The nanobody covers a patch of β-strands and adjoining loops on a bacterial pyrimidine/purine nucleoside phosphorylase, where aromatic side chains lie among polar groups and exposed backbone.

Target sequence: MSQFTNVAITKEANIYFDGNVTSRSVHFADGTKKTLGIMLPGDYEFNTGAKELMEILSGDLEIQLVGEEWRKISAGESFEVPANSSFKLKIYKITDYCCSFLG

Starting nanobody: QVQLVETGGGLVQPGGSLRLSCTASGFTLSDYSMNWVRQAPGKGLEWLSGIDGVNGGTYYVDSVKGRFTISRDNAKNTLYLQMNSLQPDDTAVYFCARARPNHHFTLDGIDYWGQGTQVTVSS

All structures and outcomes here are computed, so statements about binding describe the quality of a predicted interface and rest on no experiment. Residues are numbered sequentially along each chain, not by an antibody scheme.

At the start, the binder's CDR2 lies against target Asn14, Tyr16, Lys33, Glu52, Phe101 and the stretch from Asn47 to Ala50, while CDR3 meets target Ile15 and Tyr16. Each trial makes one swap in the template, the best design so far.

## Trial 1: Aspartate 52 to lysine

In CDR2, Asp52 hydrogen-bonds to target Tyr16 and rests against it. The swap to lysine is predicted to destabilize the complex. No reliable pose emerges, but a long, positive side chain is probably a poor substitute for a short hydrogen-bond acceptor.

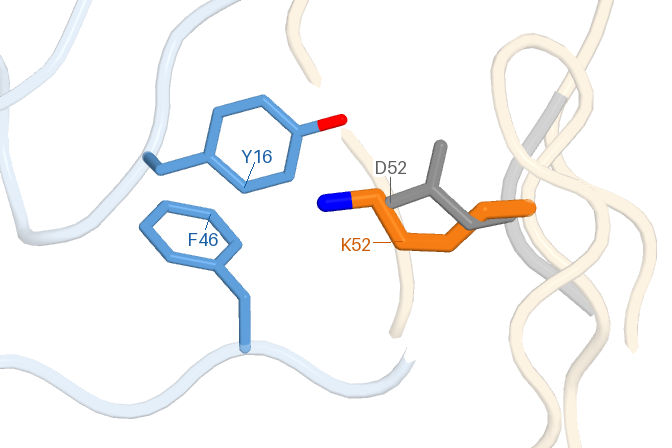
Aspartate 52 to lysine, overlaid on the template's pose, with the old side chain gray, the new one orange, and target Tyr16 and Phe46 blue. Here and below, any dashes link polar atoms that lie close in one sampled model; the text follows the consensus of the predictions, so the two can differ.

## Trial 2: Glycine 53 to tyrosine

The binder's Gly53 only grazes target Lys33. With tyrosine here, predicted binding is essentially unchanged, and the template keeps glycine. The tyrosine hydrogen-bonds to target Asn14, so there seems to be room for a ring but little to gain from it.

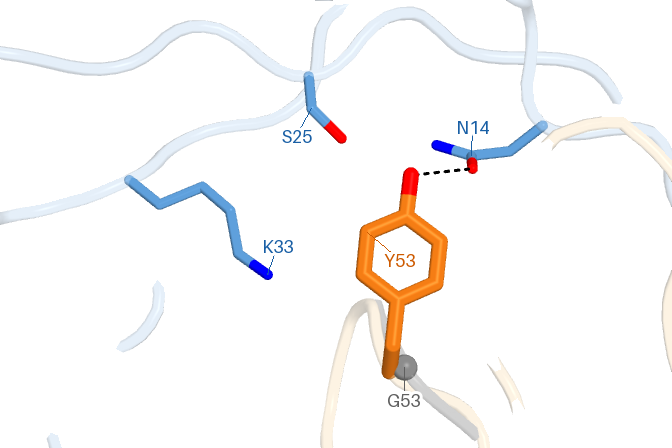
Glycine 53 to tyrosine, with target Asn14, Ser25 and Lys33.

## Trial 3: Asparagine 55 to aspartate

Asn55 of CDR2 hydrogen-bonds to target Glu52 and the Asn47 backbone, and leans on target Phe101. Its own backbone bonds to that of target Gly49 and Ala50. The aspartate variant underperforms in silico. It cannot be placed with confidence, plausibly because a carboxylate lacks the amide's donor group and would repel target Glu52.

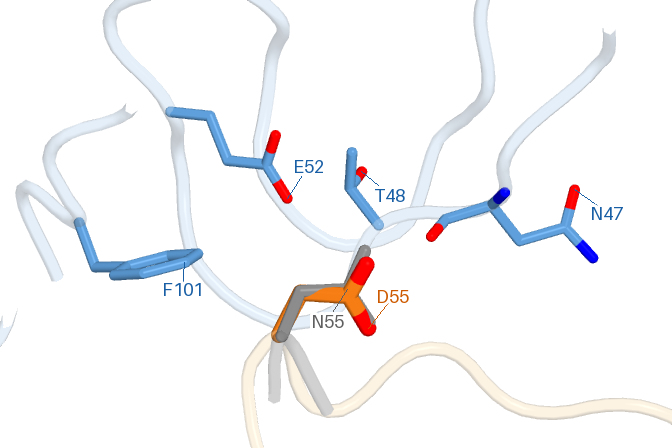
Asparagine 55 to aspartate, overlaid on the template's pose, with target Asn47, Thr48, Glu52 and Phe101.

## Trial 4: Glycine 56 to glutamine

Next along CDR2, Gly56 brushes target Gly49. Glutamine is predicted to be harmful. There is no dependable pose to explain why, though the loop may need a backbone conformation that glycine adopts more easily.

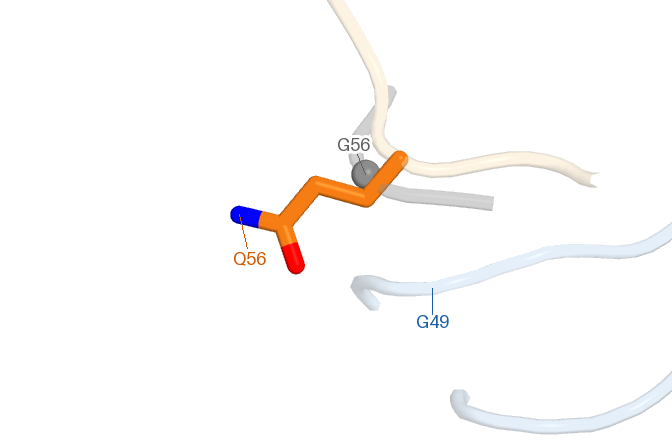
Glycine 56 to glutamine, beside target Gly49.

## Trial 5: Glycine 57 to serine

The binder's Gly57 sits lightly against target Asn47, Thr48 and Gly49. Predicted binding is reduced with serine. The variant's placement is uncertain, but even a small side chain may crowd this stretch or alter the turn of CDR2.

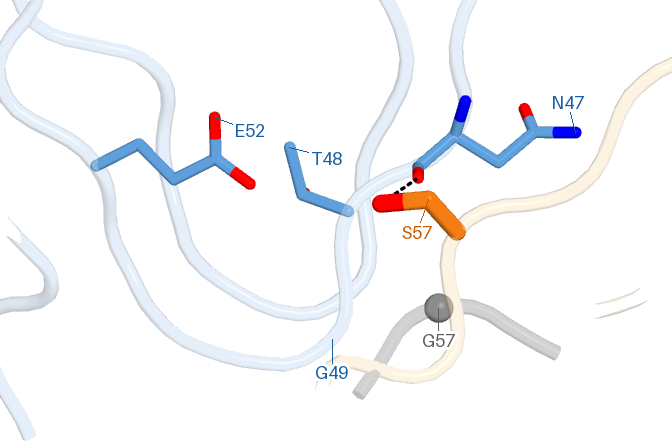
Glycine 57 to serine, with target Asn47, Thr48, Gly49 and Glu52.

## Trial 6: Aspartate 52 to valine

This swap puts a small hydrophobic group where the binder's Asp52 bonds to target Tyr16. Valine underperforms the template in silico. No convincing pose results, and since valine's side chain cannot hydrogen-bond, loss of that polar contact is a reasonable suspect.

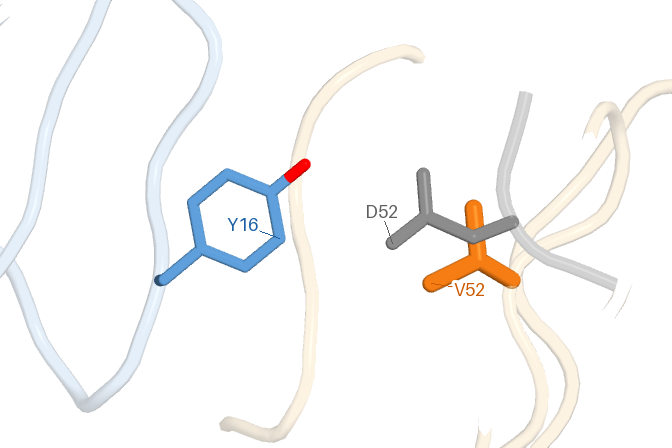
Aspartate 52 to valine, beside target Tyr16.

## Trial 7: Glycine 57 to isoleucine

Isoleucine replaces the CDR2 glycine that skims target Asn47 through Gly49. The swap is predicted to destabilize the complex, and it leaves the pose unresolved. A β-branched residue adds bulk and restricts the backbone, and either effect could matter here.

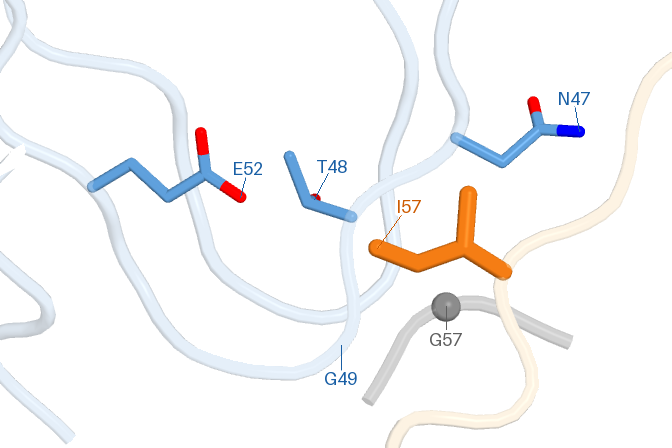
Glycine 57 to isoleucine, with target Asn47, Thr48, Gly49 and Glu52.

## Trial 8: Tyrosine 59 to lysine

Tyr59 of CDR2 lies against target Asn47 and hydrogen-bonds to its backbone. Lysine reduces predicted binding, so the starting design remains the template. The new contacts cannot be read reliably, but a flexible chain probably cannot reproduce the flat ring and its well-positioned hydroxyl.

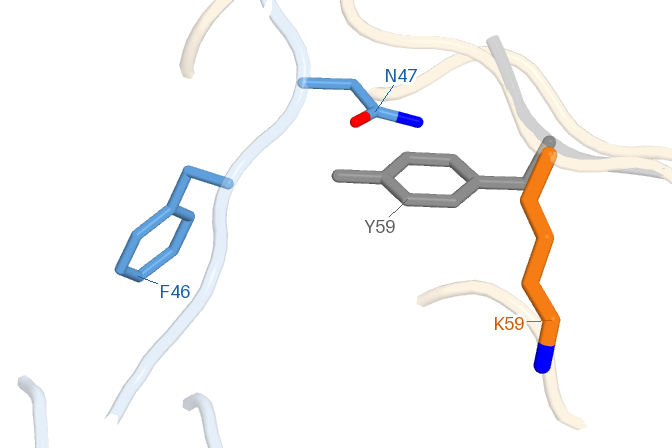
Tyrosine 59 to lysine, overlaid on the template's pose, with target Phe46 and Asn47.

## Trial 9: Asparagine 102 to glycine

Over in CDR3, Asn102 rests on target Ile15. With glycine, predicted binding is greatly improved, and this variant becomes the template. Gly102 makes only glancing contact with target Asn14, Ile15 and Tyr16. Elsewhere, binder Arg100 gains a salt bridge to target Glu12, while binder His104 loses its packing against target Tyr16. Removing the side chain may let CDR3 settle more comfortably along the strand.

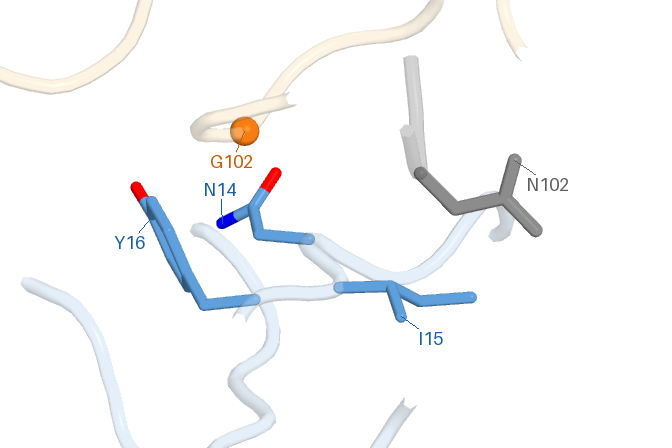
Asparagine 102 to glycine, with the old binder overlaid on the new pose beside target Asn14, Ile15 and Tyr16.

## Trial 10: Glycine 57 to leucine

In the new template, Gly57 still hardly touches target Asn47, Thr48 and Gly49. Leucine is predicted to be very harmful. It presses against target Phe46 and Thr48, and the pose shifts. Binder Thr58 gains a backbone-to-backbone bond with target Asn47, and binder Tyr59 reaches target Phe17 and Glu45. However, binder Val54 leaves target Asn14 and Phe101, and binder Asn55 loses its bond to the target's Asn47 backbone. Making room for leucine appears to pull CDR2 from its better contacts.

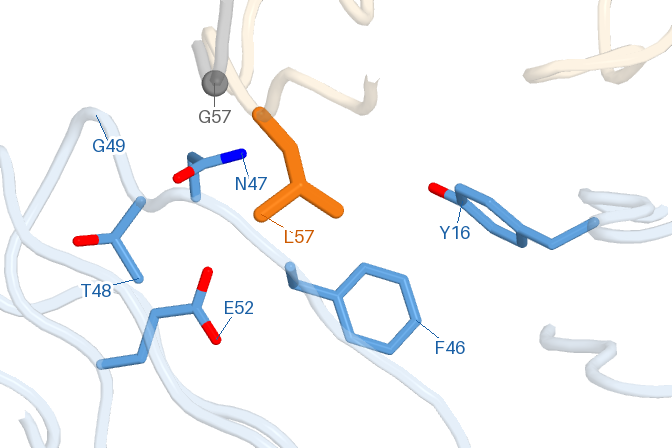
Glycine 57 to leucine, with target Tyr16, Phe46, Asn47, Thr48, Gly49 and Glu52.

## Trial 11: Threonine 106 to glutamate

Thr106 of CDR3 has no persistent contact with the target. The glutamate variant outperforms the template in silico and is carried forward. Glu106 has no steady partner on the target either, yet binder Gly102 now pairs backbone to backbone with target Ile15, and binder His104 returns to target Tyr16. Binder Arg100 loses its salt bridge to target Glu12, and binder Val54 its contact with target Phe101. The benefit looks indirect, perhaps through the shape of CDR3.

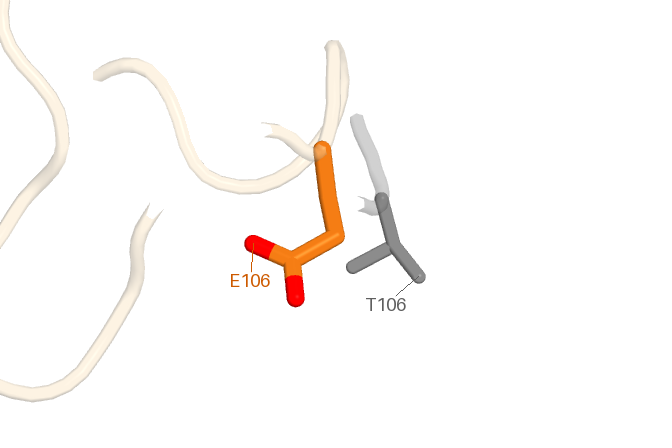
Threonine 106 to glutamate, with no target residue near enough to draw.

## Trial 12: Threonine 58 to isoleucine

Thr58 of CDR2 hydrogen-bonds to target Asn47 through its own backbone. Isoleucine is predicted to stabilize the complex and joins the template. It keeps the same bond, so the contacts do not explain the gain.

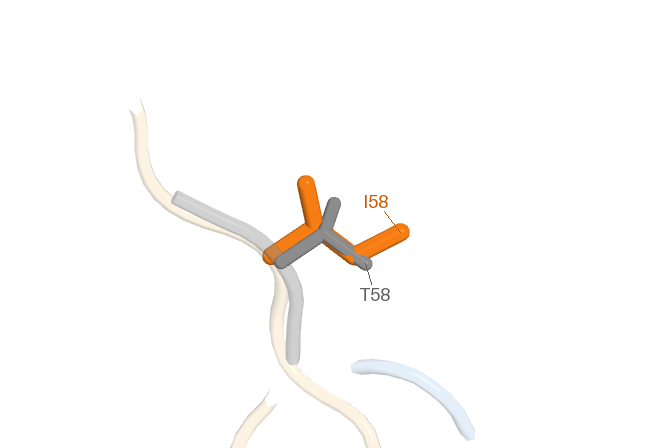
Threonine 58 to isoleucine, with no target residue close enough to show.

## Trial 13: Proline 101 to arginine

Pro101 of CDR3 sits against target Glu12. Arginine is predicted to be harmless but no real help, so proline stays. The longer side chain touches target Thr10 as well as Glu12, and the added contact may be offset by the loss of proline's rigidity.

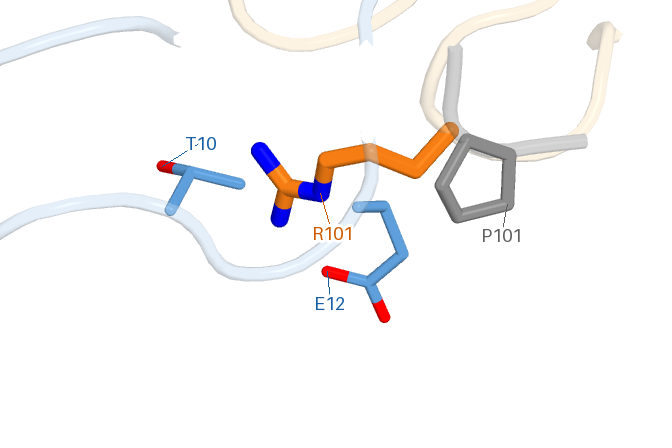
Proline 101 to arginine, with target Thr10 and Glu12.

## Trial 14: Glycine 102 to tryptophan

The backbone of binder Gly102 is hydrogen-bonded to that of target Ile15. Tryptophan is predicted to destabilize the complex severely. It lies on Ile15 in place of that bond, and binder His104 loses a hydrogen bond it makes to the same residue's backbone in the template. As with asparagine, a side chain here seems to hold CDR3 off the strand.

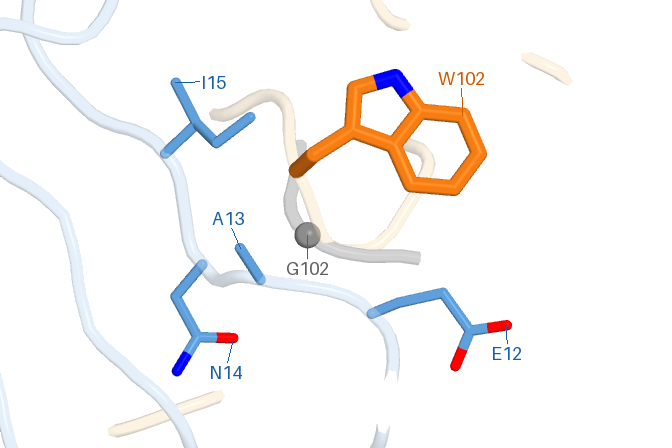
Glycine 102 to tryptophan, with target Glu12, Ala13, Asn14 and Ile15.

## Trial 15: Glycine 57 to glutamine

This swap places a long polar side chain where binder Gly57 grazes target Asn47 through Gly49. Predicted binding is sharply reduced. Gln57 contacts target Phe46 and hydrogen-bonds to target Glu52, while binder Ile58 engages target Asn47 more closely and binder Tyr59 meets target Phe17. In exchange, binder Val54 leaves target Asn14, and binder Asn55 loses its bonds to the target backbone at Asn47 and Gly49. As with leucine, the new contacts apparently cannot repay the disturbance to CDR2.

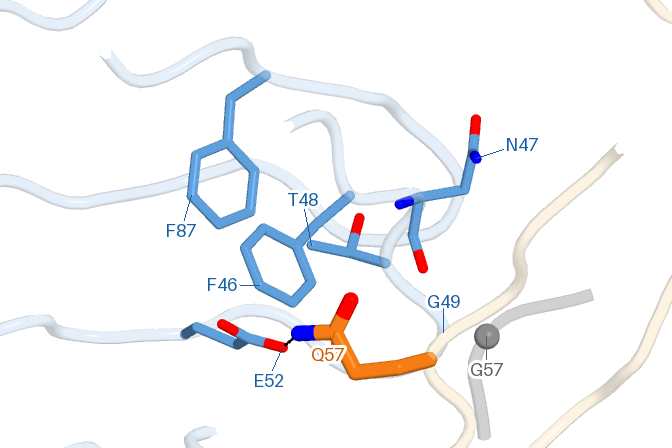
Glycine 57 to glutamine, with target Phe46, Asn47, Thr48, Gly49, Glu52 and Phe87.

## Trial 16: Asparagine 55 to aspartate

The swap from trial 3 is made in the current template, where Asn55 still engages target Asn47, Gly49, Ala50, Glu52 and Phe101. Aspartate again underperforms in silico, this time with an interpretable pose. It keeps the backbone bond to target Gly49 and the packing against Phe101, but the other hydrogen bonds go. Its negative charge sits close to target Glu52, supporting the idea that this site needs a neutral donor.

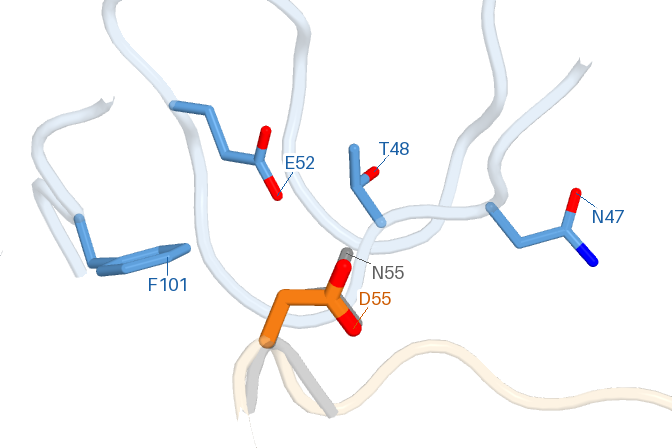
Asparagine 55 to aspartate, with target Asn47, Thr48, Glu52 and Phe101.

## Trial 17: Aspartate 52 to tyrosine

The binder's Asp52 still touches and hydrogen-bonds to target Tyr16. Tyrosine underperforms by a wide margin in silico. Its ring lies against target Tyr16 and Phe46, and binder Val54 regains target Phe101, but the hydrogen bond is gone. Taken with lysine and valine, this suggests that a short polar contact matters more here than extra packing.

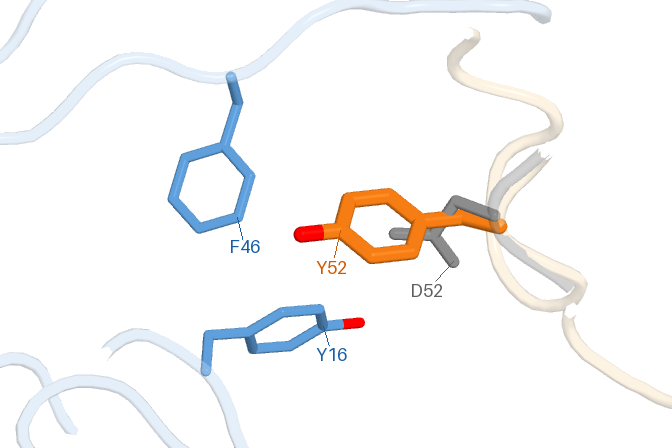
Aspartate 52 to tyrosine, with target Tyr16 and Phe46.

## The final design

The best of the series is the template from trial 12, which combines asparagine 102 to glycine, threonine 106 to glutamate and threonine 58 to isoleucine. It far outperforms the start in silico, and its interface is predicted with confidence.

Final nanobody: QVQLVETGGGLVQPGGSLRLSCTASGFTLSDYSMNWVRQAPGKGLEWLSGIDGVNGGIYYVDSVKGRFTISRDNAKNTLYLQMNSLQPDDTAVYFCARARPGHHFELDGIDYWGQGTQVTVSS

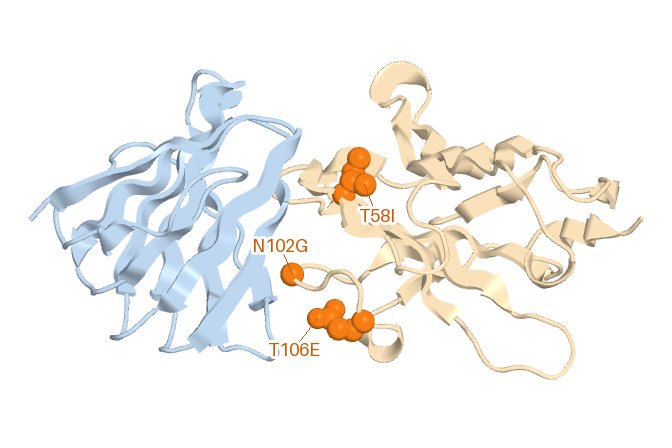
The whole final complex, with the target pale blue, the binder pale orange, and side chains that differ from the start as orange spheres.

## What this target wants

The predictions favor a binder whose loops come close enough to hydrogen-bond with the target's backbone. In CDR2, they favor a short acceptor, Asp52, against target Tyr16, and a neutral amide, Asn55, between target Glu52 and the Asn47 backbone. Binder Val54 meets target Asn14 and Lys33, while the aromatic Tyr59 and the backbone of Ile58 hold target Asn47.

In CDR3, they favor glycine at 102, whose backbone pairs with target Ile15. On either side, binder Pro101 rests on target Glu12, and binder His104 engages target Ile15 and Tyr16. The binder's Ile58 and Glu106 are both preferred to threonine, although neither side chain has an evident partner on the target. Binder positions 53 and 101 accept the larger residues tried, without benefit.

The predictions argue against side chains at binder positions 57 and 102, and, on a single swap each, against glutamine at 56 and lysine at 59. They also disfavor a negative charge beside target Glu52 and giving up the hydrogen bond to target Tyr16. On this surface, added packing is expected to be a poor trade when it costs the hydrogen bonds that seat the loops.